Editing a minibinder against a Thermoprotei Mrr domain protein

The target was the restriction endonuclease type IV Mrr domain-containing protein from Thermoprotei, or possibly one domain of it.

Target sequence: MTLARVRYLQKQLIKRYGIIGKVASRYLEAGLSVRIRHPTRLGDAHIIVQGNGNRLVVEVYTSPKPLHPRDVQAVAEKAKLLNSKPVIVIYSGGRLKSRVTKEALEEATRLQVKIKRV

Starting binder sequence: DPFEEKLFRVLERAVRRLLKKYGHLLLKAQIRHIHRRVRNFKKDIRSSSLSRKTLRRMVRSIIRRIKRAIDINIDINEMNNQ

All structures and changes in binding were predicted by computation, and none was confirmed by measurement.

The first variant carried p.Ser61Asp in the binder's helix 3, where the serine had no steady target contact. It was predicted to perform like the starting binder, which remained the working design. Asp61 formed a salt bridge with target Arg7, perhaps repaying little more than the cost of drawing those charges out of water.

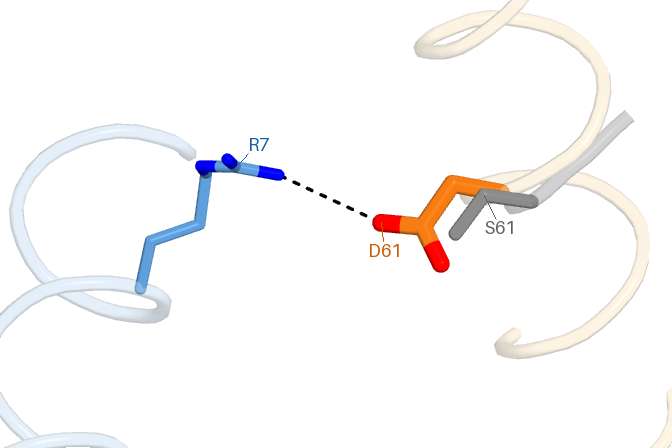
The p.Ser61Asp edit beside target Arg7, with the old side chain gray, the new one orange and target residues blue. Only one of the repeated predictions is pictured each time, with dashes for its possible hydrogen bonds; the discussion ignores those that don't recur across predictions.

Next came p.Gln30Tyr, p.His33Glu and p.Asn40Glu in helix 2. Gln30 had grazed target Asn52, His33 had rested against target Gly31, and Asn40 had no steady partner. On this prediction, the edits would make binding far weaker, and they were dropped. Tyr30 reached target Ala30, but Glu33 lost contact. An acid near target Glu29 may have been unwelcome, although that edit was not isolated.

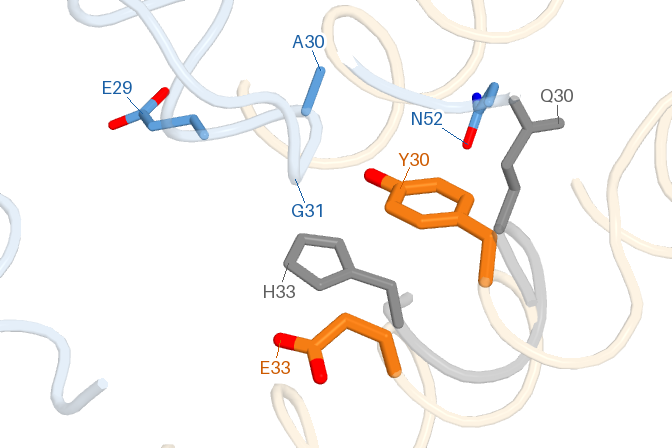
The p.Gln30Tyr and p.His33Glu edits with target Glu29, Ala30, Gly31 and Asn52.

Another variant combined p.Gln30Tyr with p.Ile72Ala and p.Asp75Gln in helix 3. Ile72 had lain against target Arg26, Tyr27 and Ala30, while Asp75 had formed salt bridges with target Lys114 and Lys116. Modelled binding moved sharply downward, so the working design stood. No reliable bound arrangement emerged, plausibly because hydrophobic bulk and charge pairing were removed together.

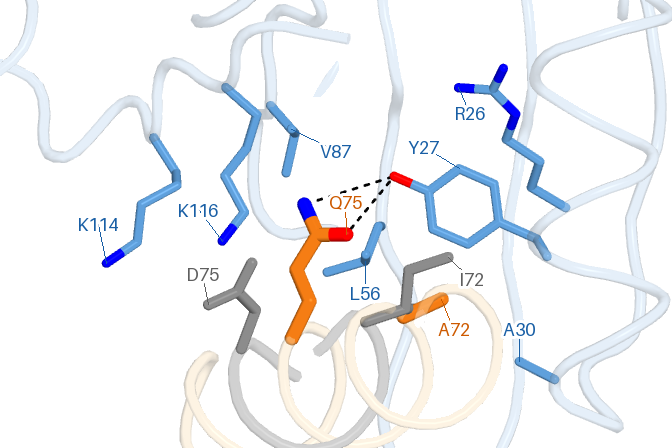
The p.Ile72Ala and p.Asp75Gln edits with target Arg26, Tyr27, Lys114 and Lys116.

The edits p.Gln30Glu, p.Asn40Leu and p.Met58Ala changed peripheral positions, with Met58 in helix 3 only brushing target Leu3 and Arg7. From the prediction, I'd call them neutral, and they were not kept. Glu30 hydrogen-bonded to target Asn52 and Leu40 met target Met1, gains possibly offset by binder Ile76 leaving target Leu32.

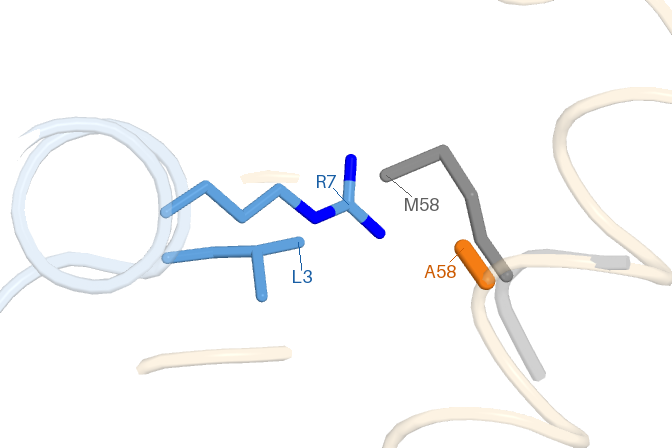
The p.Met58Ala edit with target Leu3 and Arg7.

In helix 3, p.Arg68Ala replaced an arginine that lay against target Arg26 despite their shared positive charge. The swap was predicted to leave a much weaker binder and was discarded. Ala68 made no steady contact, suggesting that arginine's packing had been worth more than any repulsion cost.

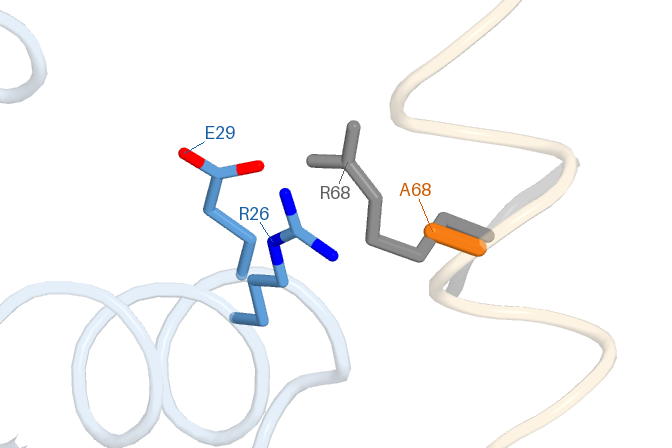
The p.Arg68Ala edit with target Arg26 and Glu29.

Farther along that helix, p.Asn73Phe replaced a residue hydrogen-bonded to the backbone of target Ala30. The edit was beneficial for predicted binding and entered the working design. Phe73 packed against that alanine, while binder Gln30 gained a hydrogen bond to target Asn52 and binder His33 gained one to the backbone of target Glu29. Covering a small nonpolar side chain with a ring probably helped, as may these neighboring adjustments.

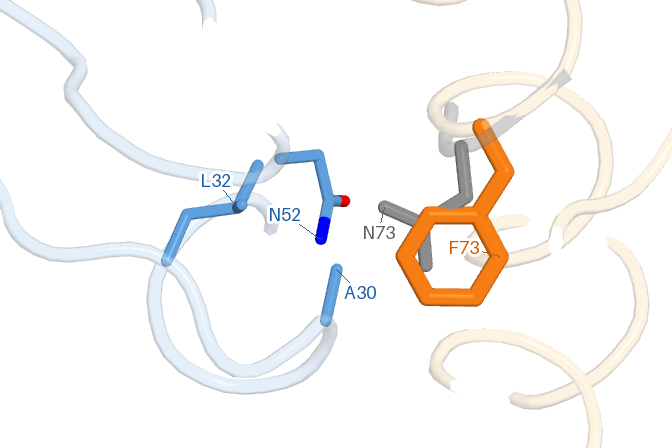
The p.Asn73Phe edit with target Ala30, Leu32 and Asn52.

Then p.Asn40Glu was tried alone, at a helix 2 position still lacking a steady partner. The binder bearing it was computed to perform like the working design, which stayed unchanged. Glu40 only skimmed target Thr2, apparently too lightly to matter.

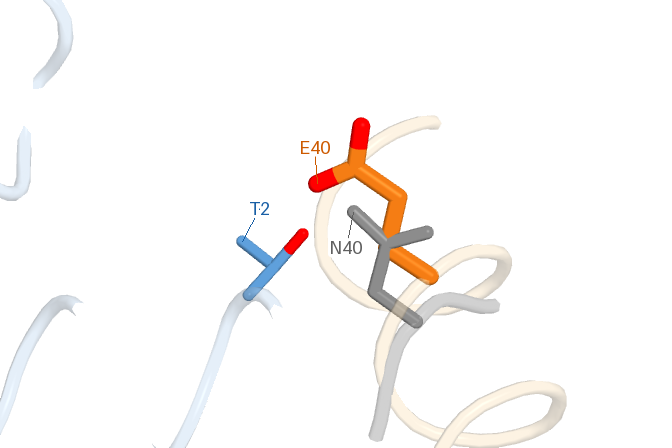
The p.Asn40Glu edit with target Thr2.

The following variant carried p.Arg65Lys, p.Ala69Gly and p.Met79Gln in helix 3. Arg65 had paired with target Glu29, Ala69 had touched target Ala30, and Met79 had nestled among target Leu56, Lys85, Val87 and Lys114. On this prediction, the set would weaken binding greatly, and it was rejected. Lys65 kept the salt bridge, but Gly69 scarcely reached target Ala30, and Gln79 lost target Leu56 and Val87. Reduced nonpolar packing was a likely cause.

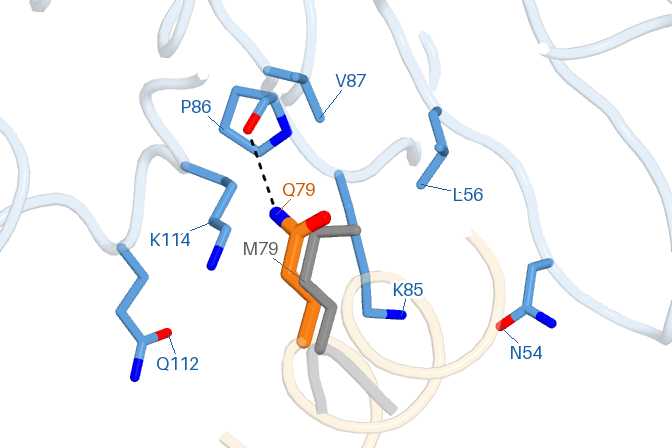
The p.Met79Gln edit with target Leu56, Lys85, Pro86, Val87 and Lys114.

With p.Ala69Val, the binder alanine facing target Ala30 became a branched residue. Per the model, binding moved upward, and valine joined Phe73 in the working design. Val69 contacted both Glu29 and Ala30 of the target, presumably filling space that alanine had left open.

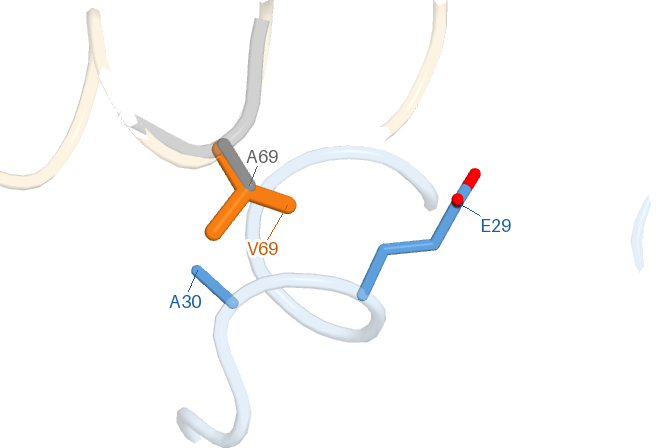
The p.Ala69Val edit with target Glu29 and Ala30.

The edit p.Arg68Trp returned to the binder arginine lying against target Arg26. I'd call it a heavy loser for predicted binding, and arginine stayed. Trp68 touched target Val23, Arg26 and Val118, but binder Ile76 and Met79 lost target Leu56 and Val87, respectively. The rigid ring may have gained local contact at the expense of the fit farther along the helix.

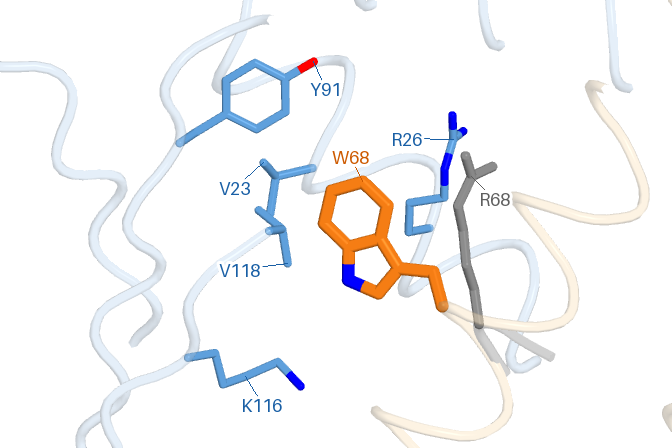
The p.Arg68Trp edit with target Val23, Arg26 and Val118.

Next, p.Asn40Glu and p.Lys43Arg in helix 2 accompanied p.Ile62Arg in helix 3. None of the old residues had touched the target steadily. Swapping these in was predicted to give a stronger binder, and all were carried forward. Glu40 and Arg62 packed against target Leu3, while Arg43 found no partner. Although close to the positive target Arg7, Arg62 formed a salt bridge with target Glu29 as binder Arg37 lost its own. Fuller coverage of the target leucine may have helped, but no single edit could be credited.

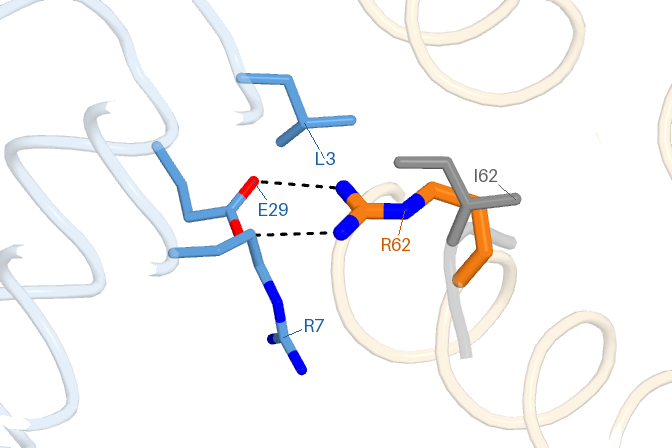
The p.Ile62Arg edit with target Leu3, Arg7 and Glu29.

Near the binder's C terminus came p.Ile76Arg, p.Met79Gln and p.Gln82Met. Ile76 and Met79 had shared the patch around target Leu56, and the loop residue Gln82 had grazed target Gln112. This variant badly underperformed the working design in the prediction and was set aside. Its placement was too uncertain to assign contacts, though charged and polar side chains probably suited that hydrophobic patch poorly.

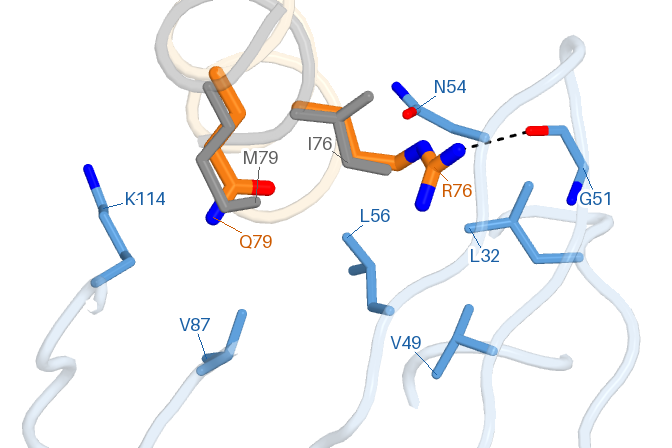
The p.Ile76Arg and p.Met79Gln edits with target Leu32, Asn54, Leu56 and Val87.

The edit p.Ile72Met changed the binder residue resting on target Arg26 and Tyr27. On this prediction, it would make binding much weaker, so isoleucine remained. Met72 kept those partners and added target Ala30, but the binder shifted, and its His33 and Arg37 lost hydrogen bonds to the target backbone. Isoleucine's compact, branched shape may have helped seat the helix.

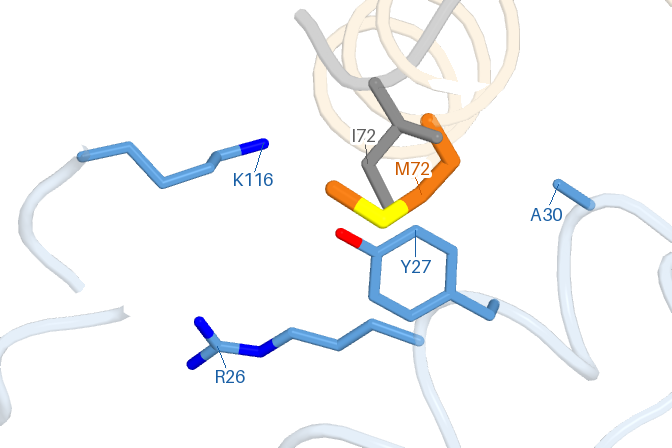
The p.Ile72Met edit with target Arg26, Tyr27 and Ala30.

Another variant joined p.His33Ile, p.Phe73Trp and p.Gln82Thr. His33 had hydrogen-bonded to the backbone of target Glu29 and Ala30, Phe73 had covered that alanine, and Gln82 had brushed target Gln112. Modelled binding fell steeply, and the edits were dropped. Trp73 hydrogen-bonded to the backbone of target Ala30, but Ile33 and Thr82 had no steady contact, and binder Arg37 lost backbone hydrogen bonds. A loosened helix 2 was one possible explanation.

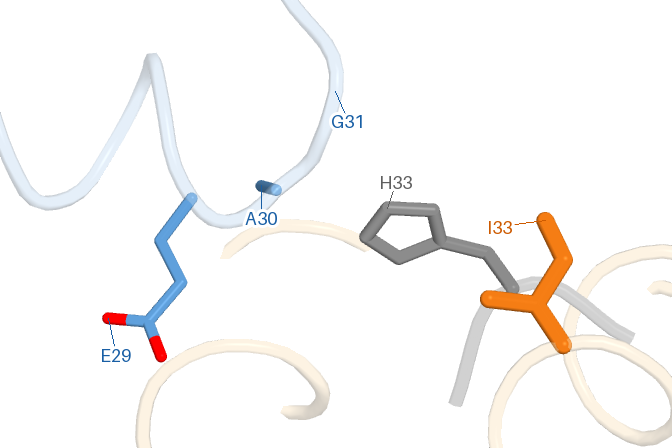
The p.His33Ile edit with target Glu29, Ala30 and Gly31.

On its own, p.Gln82Leu altered the binder's terminal residue, which lightly touched target Gln112. I'd call it neutral for predicted binding, and it was not adopted. Leu82 made the same glancing contact, probably burying little surface.

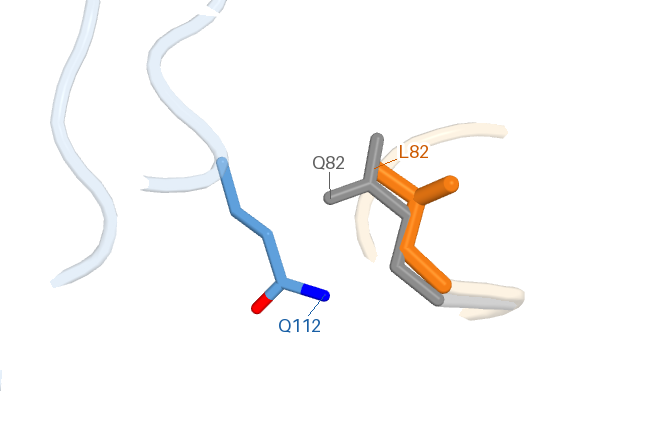
The p.Gln82Leu edit with target Gln112.

Then came p.Glu40Tyr, p.Ile72Gln and p.Glu78Tyr. Glu40 had contacted target Leu3, Ile72 had sat on target Arg26 and Tyr27, and Glu78 in helix 3 had paired with target Lys114. The swaps were predicted to leave a far weaker binder and were discarded. Tyr40 lost contact, and Tyr78 traded the salt bridge for packing against target Lys85. Gln72 kept its neighbors, but the binder shifted and its His33 lost hold of the target backbone. The resemblance to p.Ile72Met suggested that position 72 contributed.

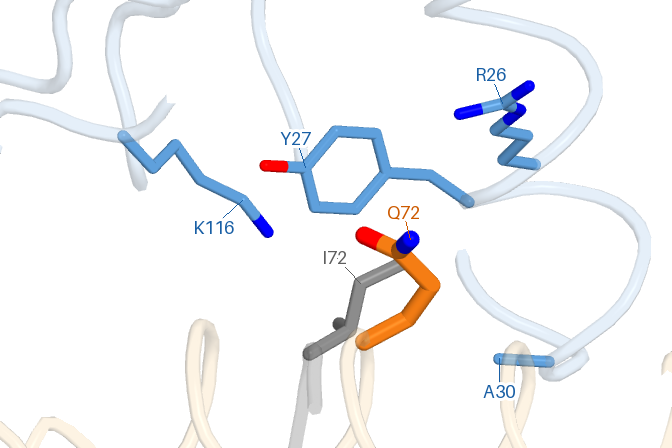
The p.Ile72Gln edit with target Arg26, Tyr27 and Ala30.

The next variant held p.His33Phe, p.Met58Ala and p.Arg62Gln. His33 had bonded to the target backbone, Met58 had no steady partner, and Arg62 had engaged target Leu3 and Glu29. For computed binding the combination was inconsequential, and the working design stood. Phe33 lay against target Ala30 and Gly31, while Gln62 only grazed target Leu3. Binder Arg65 reached that leucine and binder Arg68 paired with target Glu29, perhaps compensating.

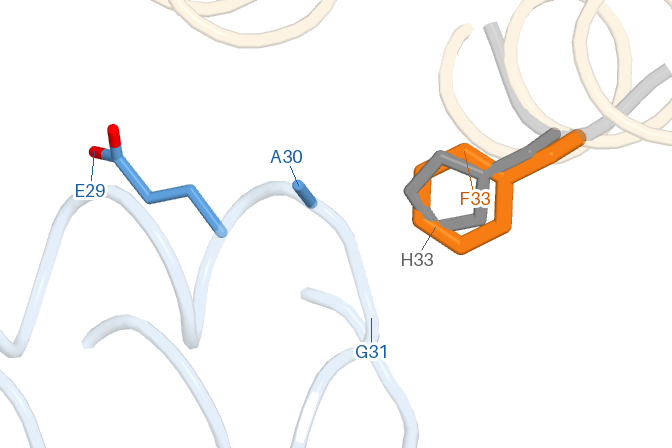
The p.His33Phe edit with target Glu29, Ala30 and Gly31.

With p.Asp75Trp, an aromatic residue replaced the binder aspartate bridging target Lys114 and Lys116. The variant was predicted to fall far short of the working design and was rejected. Trp75 spread across target Tyr27, Leu56, Val87 and both lysines, but the salt bridges were gone and helix 2 lost some contacts. Charge pairing apparently mattered more here than added surface.

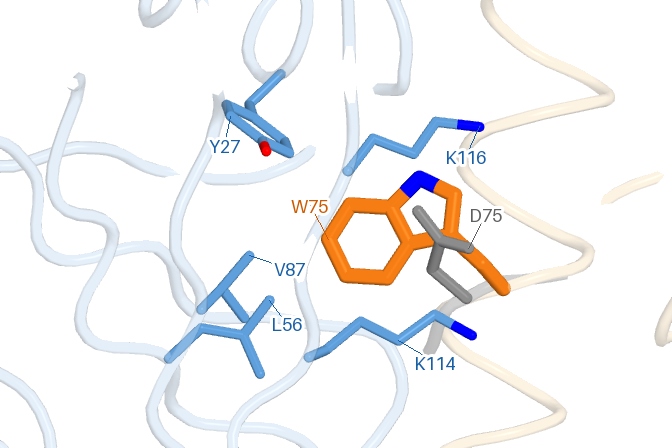
The p.Asp75Trp edit with target Tyr27, Leu56, Val87, Lys114 and Lys116.

The edit p.Met79Ile replaced the binder methionine lodged among target Leu56, Lys85, Val87 and Lys114. On this prediction, binding would be far weaker, so methionine was retained. Ile79 kept target Leu56 and Lys85 but missed the others, suggesting that the site needed reach as well as hydrophobicity.

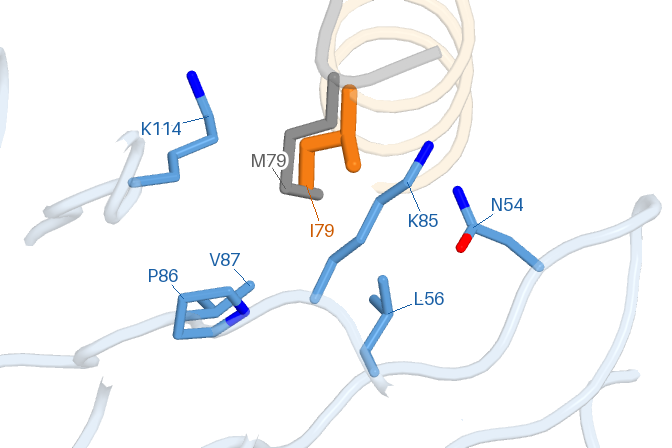
The p.Met79Ile edit with target Leu56, Lys85, Val87 and Lys114.

The best design overall carried p.Asn40Glu, p.Lys43Arg, p.Ile62Arg, p.Ala69Val and p.Asn73Phe. It was predicted to bind far better than the starting binder, with a confidently modelled interface.

Final binder sequence: DPFEEKLFRVLERAVRRLLKKYGHLLLKAQIRHIHRRVREFKRDIRSSSLSRKTLRRMVRSRIRRIKRVIDIFIDINEMNNQ

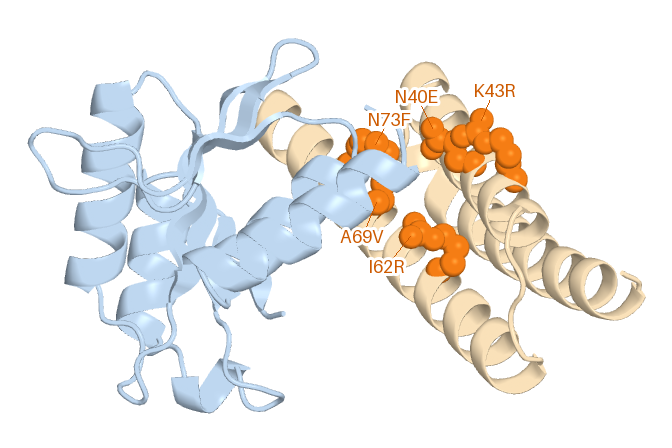
The final complex, with the target pale blue, the binder pale orange and side chains that differ from the start as orange spheres.

The predictions favored a binder whose helix 3 presented closely fitted nonpolar side chains: Val69 and Phe73 over target Ala30, branched Ile72 against target Arg26 and Tyr27, Ile76 on target Leu56, and long, flexible Met79 reaching target Val87. Around these, the favored design placed acidic Asp71, Asp75 and Glu78 opposite target Lys114 and Lys116, basic Arg65 opposite target Glu29, and Arg68 along target Arg26. In helix 2, His33 and Arg37 hydrogen-bonded to the target backbone, while Glu40 and Phe41 covered target Leu3 with help from helix 3's Arg62.

Binder positions 58, 61 and 82 tolerated change, and Phe33 and Gln62 were accepted in combination. The predictions argued against alanine or tryptophan at binder position 68, replacing Ile72 even with methionine, trading the charge of Asp75 for bulk, and putting a shorter or polar residue at position 79. Added contact was not favored when it came with a shifted binder or the loss of the packing that held helix 3 in place.